User: The target is yersiniabactin siderophore biosynthetic protein, from Enterobacteriaceae.

Target sequence: MGNLHVEGRIKEQINRAGEKIAAAEVESALLRLAEVQDCAVVAAPDTLLGERICAFIIAQQVPTDYQQLRQQLTRMGLSAWKIPDQIEFLDHWPLTAVGKIDKKRLTALAVDRYRHSAQ

Starting minibinder sequence: SVELSPELRELVDDIVDRVRNGRIELEEALVAFDKLHAELSAEEKEAFVREVFERLGLDDSDVDEVIRVLEEGGRSKIVFLDDVDEFYEARAAQ

The two are predicted to dock like this:
Amino acid sequence: MGNLHVEGRIKEQINRAGEKIAAAEVESALLRLAEVQDCAVVAAPDTLLGERICAFIIAQQVPTDYQQLRQQLTRMGLSAWKIPDQIEFLDHWPLTAVGKIDKKRLTALAVDRYRHSAQ
Amino acid sequence: SVELSPELRELVDDIVDRVRNGRIELEEALVAFDKLHAELSAEEKEAFVREVFERLGLDDSDVDEVIRVLEEGGRSKIVFLDDVDEFYEARAAQ
Repeated sequence: MGNLHVEGRIKEQINRAGEKIAAAEVESALLRLAEVQDCAVVAAPDTLLGERICAFIIAQQVPTDYQQLRQQLTRMGLSAWKIPDQIEFLDHWPLTAVGKIDKKRLTALAVDRYRHSAQ
Repeated sequence: SVELSPELRELVDDIVDRVRNGRIELEEALVAFDKLHAELSAEEKEAFVREVFERLGLDDSDVDEVIRVLEEGGRSKIVFLDDVDEFYEARAAQ
């Protein structure tokens, strides 16, 4: 039985309307908020943007309002194009067979939960 | 009548919702639209922008300015007239 090497990270960059955004930068900004216990940021297909920024959050104080999170990120000085386009709340992460956050399942969840922003 | 494809009409609905809810600014949405739909004719793009303005309750006085800025590849900021400022002020008051 050799060393098990856990599969590495999936996509780290999001191409939002021609801007390349590091998922880790958005995650770092979210983790500075007191109400955010943990987060994961993925890209999902988007008809306006090409890809949208999707943040999944395990909240320290549930429920946290989407508009409050957006306002806090803006006040922190995060550039407007880096603010998540979609924010979803989870109680626990979907995990791969080796116990890592399953970002592929998160992307599928983002697609399934997304209904036009007003809808 | 029929000016936009069903796909583009869905995109109008999407932009209108995002702008109303403060998830994206109108200028950003229009620039993104132009970048990702370069295949559309100038007439189709103008029809799209007019529909977005109508749905947001804006008159069409800024549409020509929007089209000119988009043709420049977004190098200039879109300068909206007072009705767009009033829209944002009303949205912020809610």

All structures and effects on binding here are computational predictions, not measurements.

The first candidate is R18M. Binder R18, in helix 1, forms a salt bridge with target D46, rests against L48 and hydrogen-bonds to Y114. True or false: relative to the start, R18M is predicted to favor binding.

Reply: False; it is predicted to disfavor binding strongly. The candidate has no reliable placement on the target. Methionine keeps a long nonpolar chain but cannot pair with D46, a likely reason. The starting design remains the current lead.

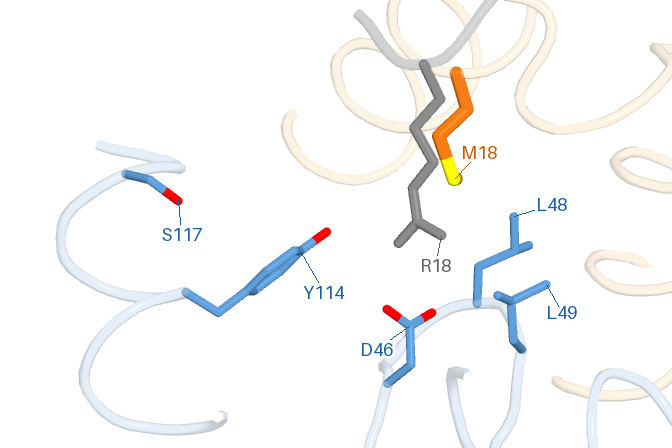
R18M near target D46, L48 and Y114, with the old side chain gray, the new one orange and target residues blue. In every panel, a dashed line is a polar contact in that particular model; only those that persist from model to model count as bonds in the text.

User: Binder K35, in helix 2, hydrogen-bonds to the backbone of target A17. Classify the predicted effect of K35R on affinity: enhancing, neutral or detrimental?

Reply: Enhancing, by a large predicted margin, so K35R becomes the current lead. R35 keeps the A17 bond and adds a salt bridge with target E19, probably because its broad guanidinium group can serve both partners. Elsewhere, binder D14 gains a hydrogen bond to target T47, while binder N21, G22 and R23 lose contact with target Q67, R70 and Y66, respectively.

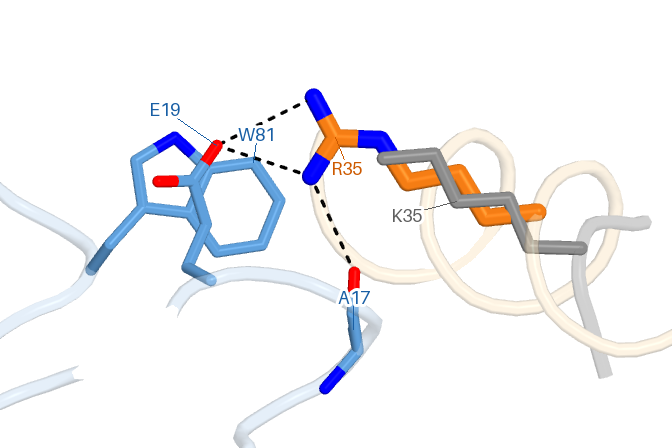
K35R beside target A17, E19 and W81.

User: Binder V31, in helix 2, has no consistent target contact. Does V31I give better predicted affinity than the current lead has?

Reply: No, about equal predicted affinity, and V31 stays. Isoleucine finds no lasting partner either, so its extra carbon apparently adds little.

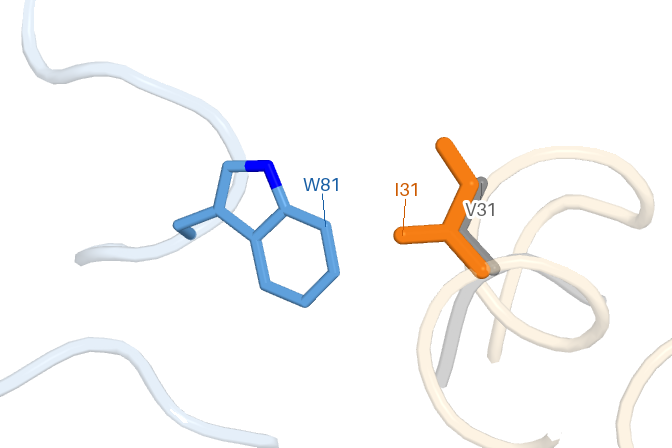
V31I with target W81.

User: Binder E28, in helix 2, forms a salt bridge with target R16. Is E28F expected to bind better than, worse than or the same as the current lead?

Reply: Worse in the prediction, so it is dropped. F28 lies against target A80 and W81. Binder G22 regains its backbone hydrogen bond to target R70, and binder R75 pairs with target E19 and touches W81. These gains may not repay losing the R16 salt bridge and accommodating a bulky ring.

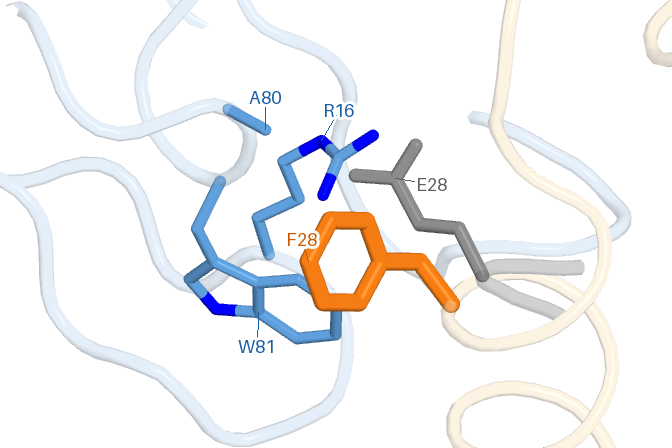
E28F among target R16, A80 and W81.

User: In the current lead, binder R18 still pairs with target D46 and leans on L48. True or false: R18S would favor binding in the model.

Reply: False; modelled binding is far poorer, with no dependable bound arrangement. Serine is short and uncharged, so it presumably supplies neither interaction.

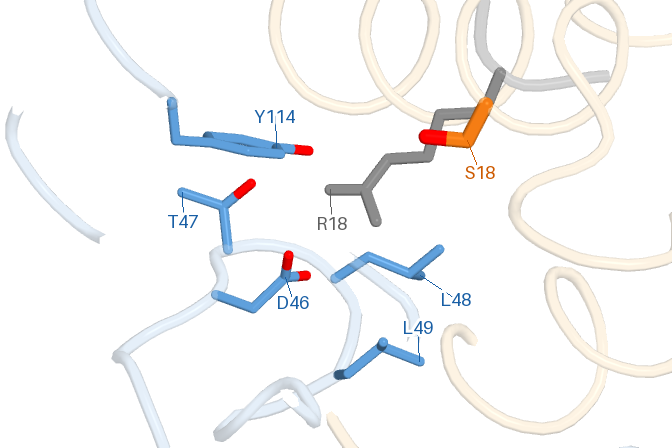
R18S with target D46, T47, L48 and Y114.

User: R18H replaces that same partner of target D46 and L48. Is its computed effect on affinity enhancing, neutral or detrimental?

Reply: Strongly detrimental, as computed, and the binder's position becomes uncertain. Histidine is shorter than arginine and mostly uncharged at neutral pH, probably making it a poor partner for D46.

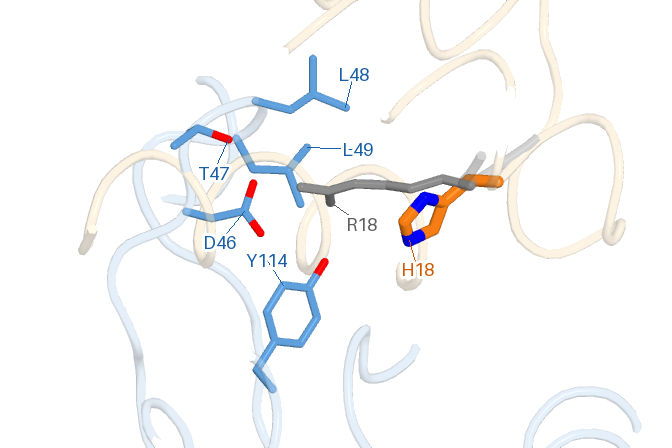
R18H overlaid on the earlier design's pose, near target D46, L48 and Y114.

User: Binder D14, in helix 1, hydrogen-bonds to target T47. Does D14L improve on the current lead's predicted affinity?

Reply: No, predicted affinity is about equal, and D14 stays. Binder L14 and L11 both settle against target T47, while binder R18 loses its packing with target L48. The gains and losses may simply cancel.

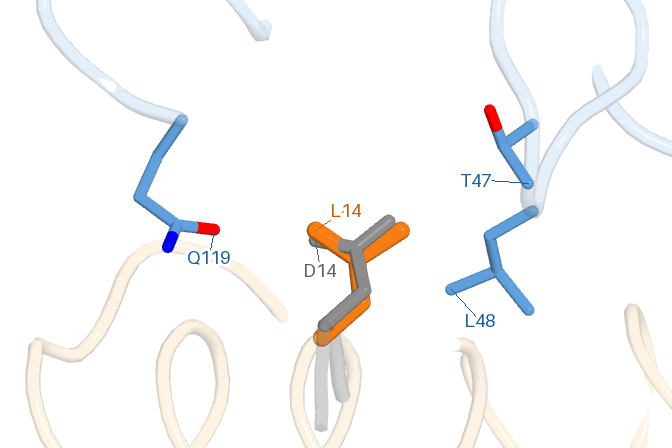
D14L near target T47, L48 and Q119.

User: Binder R18 contacts target D46 and L48. In helix 2, A29 grazes that leucine, A32 sits against it and V31 has no regular partner. Is R18K/A29P/V31S/A32L better, worse or the same for predicted binding?

Reply: Far worse than the current lead, with no trustworthy complex predicted. Lysine could miss arginine's geometry, proline could disrupt the helix, and leucine could crowd target L48, but no single change can be blamed.

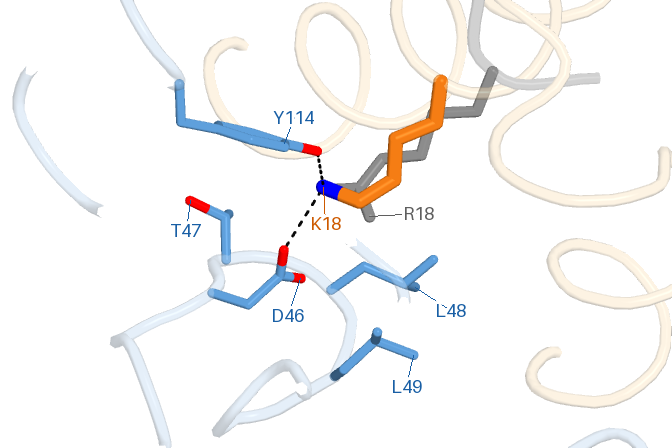
The R18K change with target D46, L48 and Y114.

User: Binder L11 packs against target L48, which binder F33 only brushes. The binder's loop residue R23 hydrogen-bonds to target Y114, and its R35 holds target A17 and E19. True or false: L11K/R23K/F33Y/R35N is expected to favor binding over the current lead.

Reply: False; it is expected to disfavor binding greatly, and no clear docking emerges. Asparagine cannot form the E19 salt bridge, and K11 puts charge at a nonpolar contact. Either could matter, though the four effects cannot be separated.

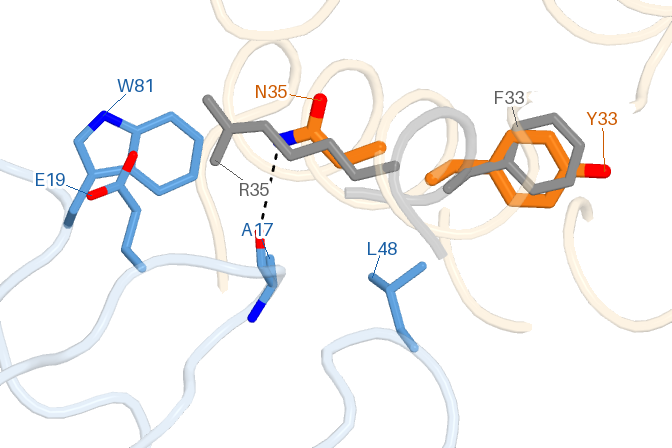
R35N and F33Y with target A17, E19, L48 and W81.

User: L11N alone alters the helix 1 leucine that rests on target L48. How would you classify its predicted effect on affinity: enhancing, neutral or detrimental?

Reply: Detrimental, with a large predicted loss and no convincing placement. Shorter, polar asparagine probably cannot provide the hydrophobic cover that leucine gives L48.

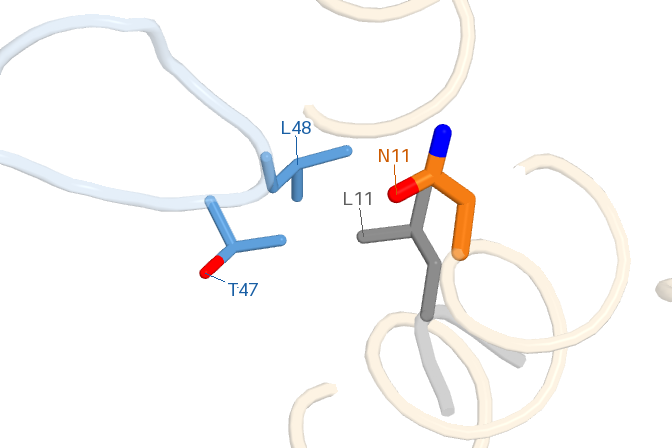
L11N beside target T47 and L48.

User: Binder A32, in helix 2, also meets target L48. Does A32Y give better modelled affinity than the current lead has?

Reply: No, much poorer modelled affinity. The bound arrangement is too uncertain to assign contacts. Alanine likely lets the helix approach L48 closely, leaving no room for tyrosine.

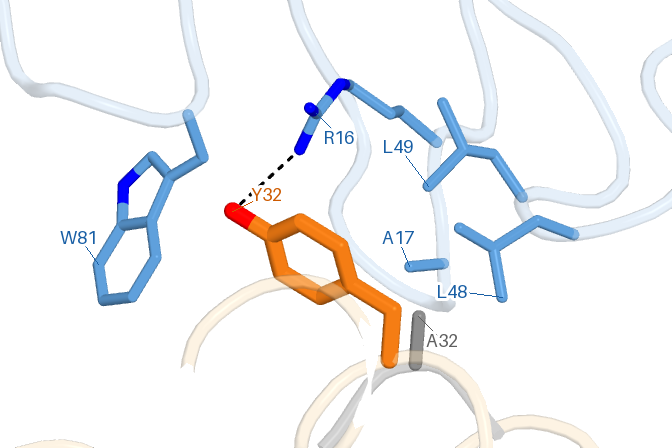
A32Y among target A17, L48, L49 and W81.

User: Binder A29, a helical turn away, only skims target L48. Is A29K predicted to be better, worse or the same for binding?

Reply: Far worse than the current lead in the prediction, with no settled binding position. So light a contact does not explain the loss, though a long, charged side chain may fit poorly there.

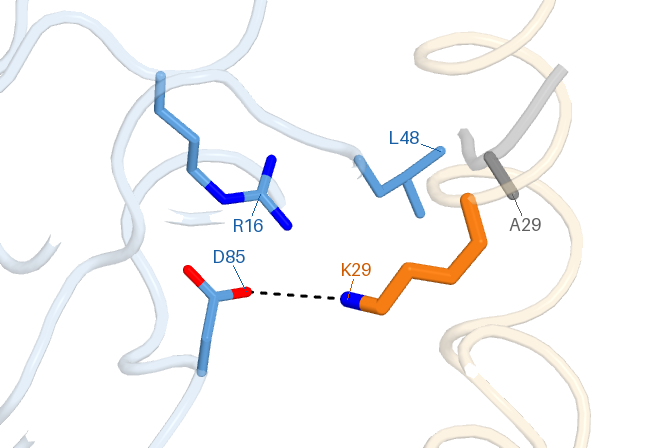
A29K near target R16, L48 and D85.

User: Binder E10, in helix 1, makes no persistent target contact. True or false: E10A is predicted to favor binding relative to the current lead.

Reply: False; predicted binding is essentially unaffected, and E10 stays. Alanine does not engage the target either, suggesting that this position contributes little to the interface.

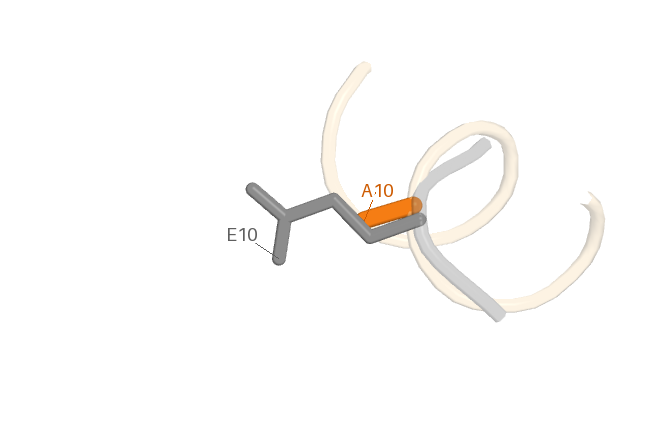
E10A, with no target residue near enough to draw.

User: L11Y puts an aromatic ring where binder L11 meets target L48. Classify its expected effect on affinity: enhancing, neutral or detrimental?

Reply: Detrimental, and the expected loss is large. Y11 makes only glancing contact with target T47, and its packing against L48 is gone. Together with L11N, this suggests that both leucine's shape and its nonpolar character matter.

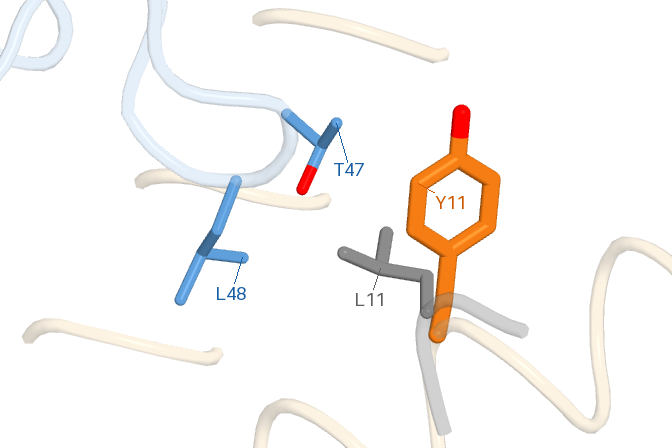
L11Y beside target T47 and L48.

User: Binder I24, in the loop, lightly touches target R16, L48 and L49. Binder E28 pairs with target R16, binder A29 grazes L48, and binder R35 engages target A17 and E19. Does I24T/E28S/A29P/R35K give better computed affinity than the current lead has?

Reply: No, far poorer computed affinity, without a reliable complex. R35K reverses an earlier gain, and proline may distort helix 2. Both are plausible causes, but this candidate isolates neither.

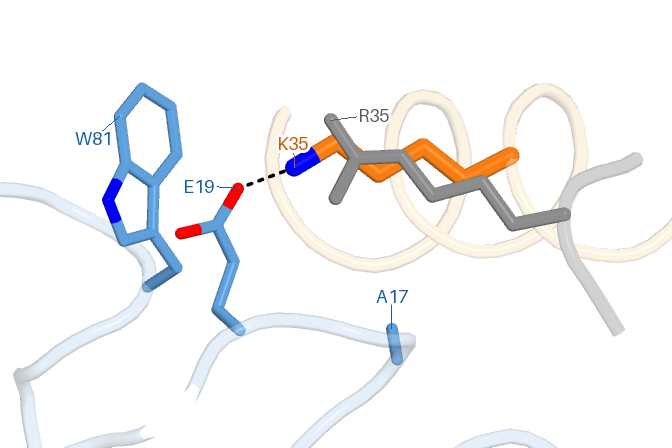
The R35K change with target A17, E19 and W81.

User: Binder E25, in the loop, and D34, in helix 2, lack stable target contacts. Binder E28 pairs with target R16, and binder L36 lies against target A17 and L49. Is E25D/E28V/D34S/L36K better, worse or the same for predicted binding?

Reply: Better in the prediction, and it becomes the current lead. D25 touches target A80, V28 nestles against A80 and W81, and K36 hydrogen-bonds to the backbone of target T47. S34 has no regular partner. Binder I24 gains packing with target L49, while binder D14 loses its T47 hydrogen bond. Compact valine may suit the A80 and W81 patch better than phenylalanine did, but the gain belongs to the four changes together.

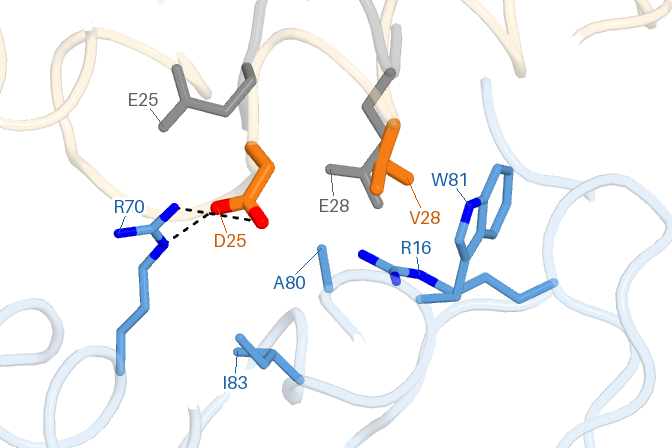
E28V and E25D with target R16, A80 and W81.

User: Which design comes out best overall?

Reply: The one carrying E25D/E28V/D34S/R35 together with L36K, written in full as E25D/E28V/D34S/K35R/L36K. It is predicted to bind far better than the start, with a confidently modelled interface.

Final sequence: SVELSPELRELVDDIVDRVRNGRIDLEVALVAFSRKHAELSAEEKEAFVREVFERLGLDDSDVDEVIRVLEEGGRSKIVFLDDVDEFYEARAAQ

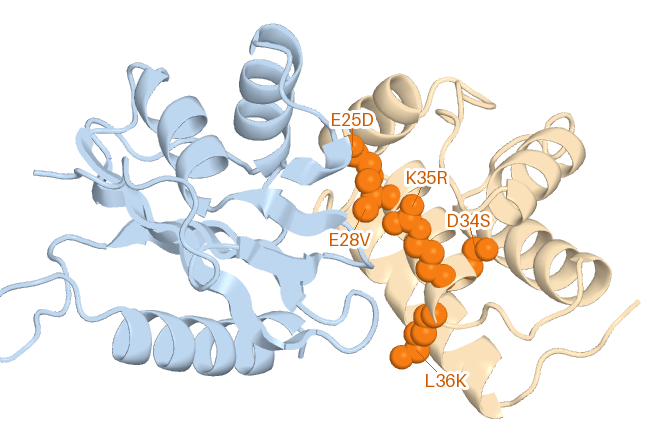
The whole final complex, with the target pale blue, the binder pale orange and side chains that differ from the start as orange spheres.

User: What does this target want from a binder?

Reply: The predictions favor a snug nonpolar surface around target L48, supplied by binder L11, I15 and a small A32, flanked by two arginines. Binder R18 pairs with target D46 while also covering L48, and binder R35 links target E19 with the A17 backbone.

They also favor, with support only as a combination, binder V28 and V31 against target W81, binder D25 and V28 against target A80, binder I24 against target L49, and binder K36 reaching the target's T47 backbone.

On the binder, the predictions argue against replacing either arginine, putting asparagine or tyrosine at 11, using aromatic bulk at 28 or 32, and placing lysine at 29. Proline at 29 is suspect but appears only alongside other changes. The changes tried at 10, 14 and 31 make little predicted difference.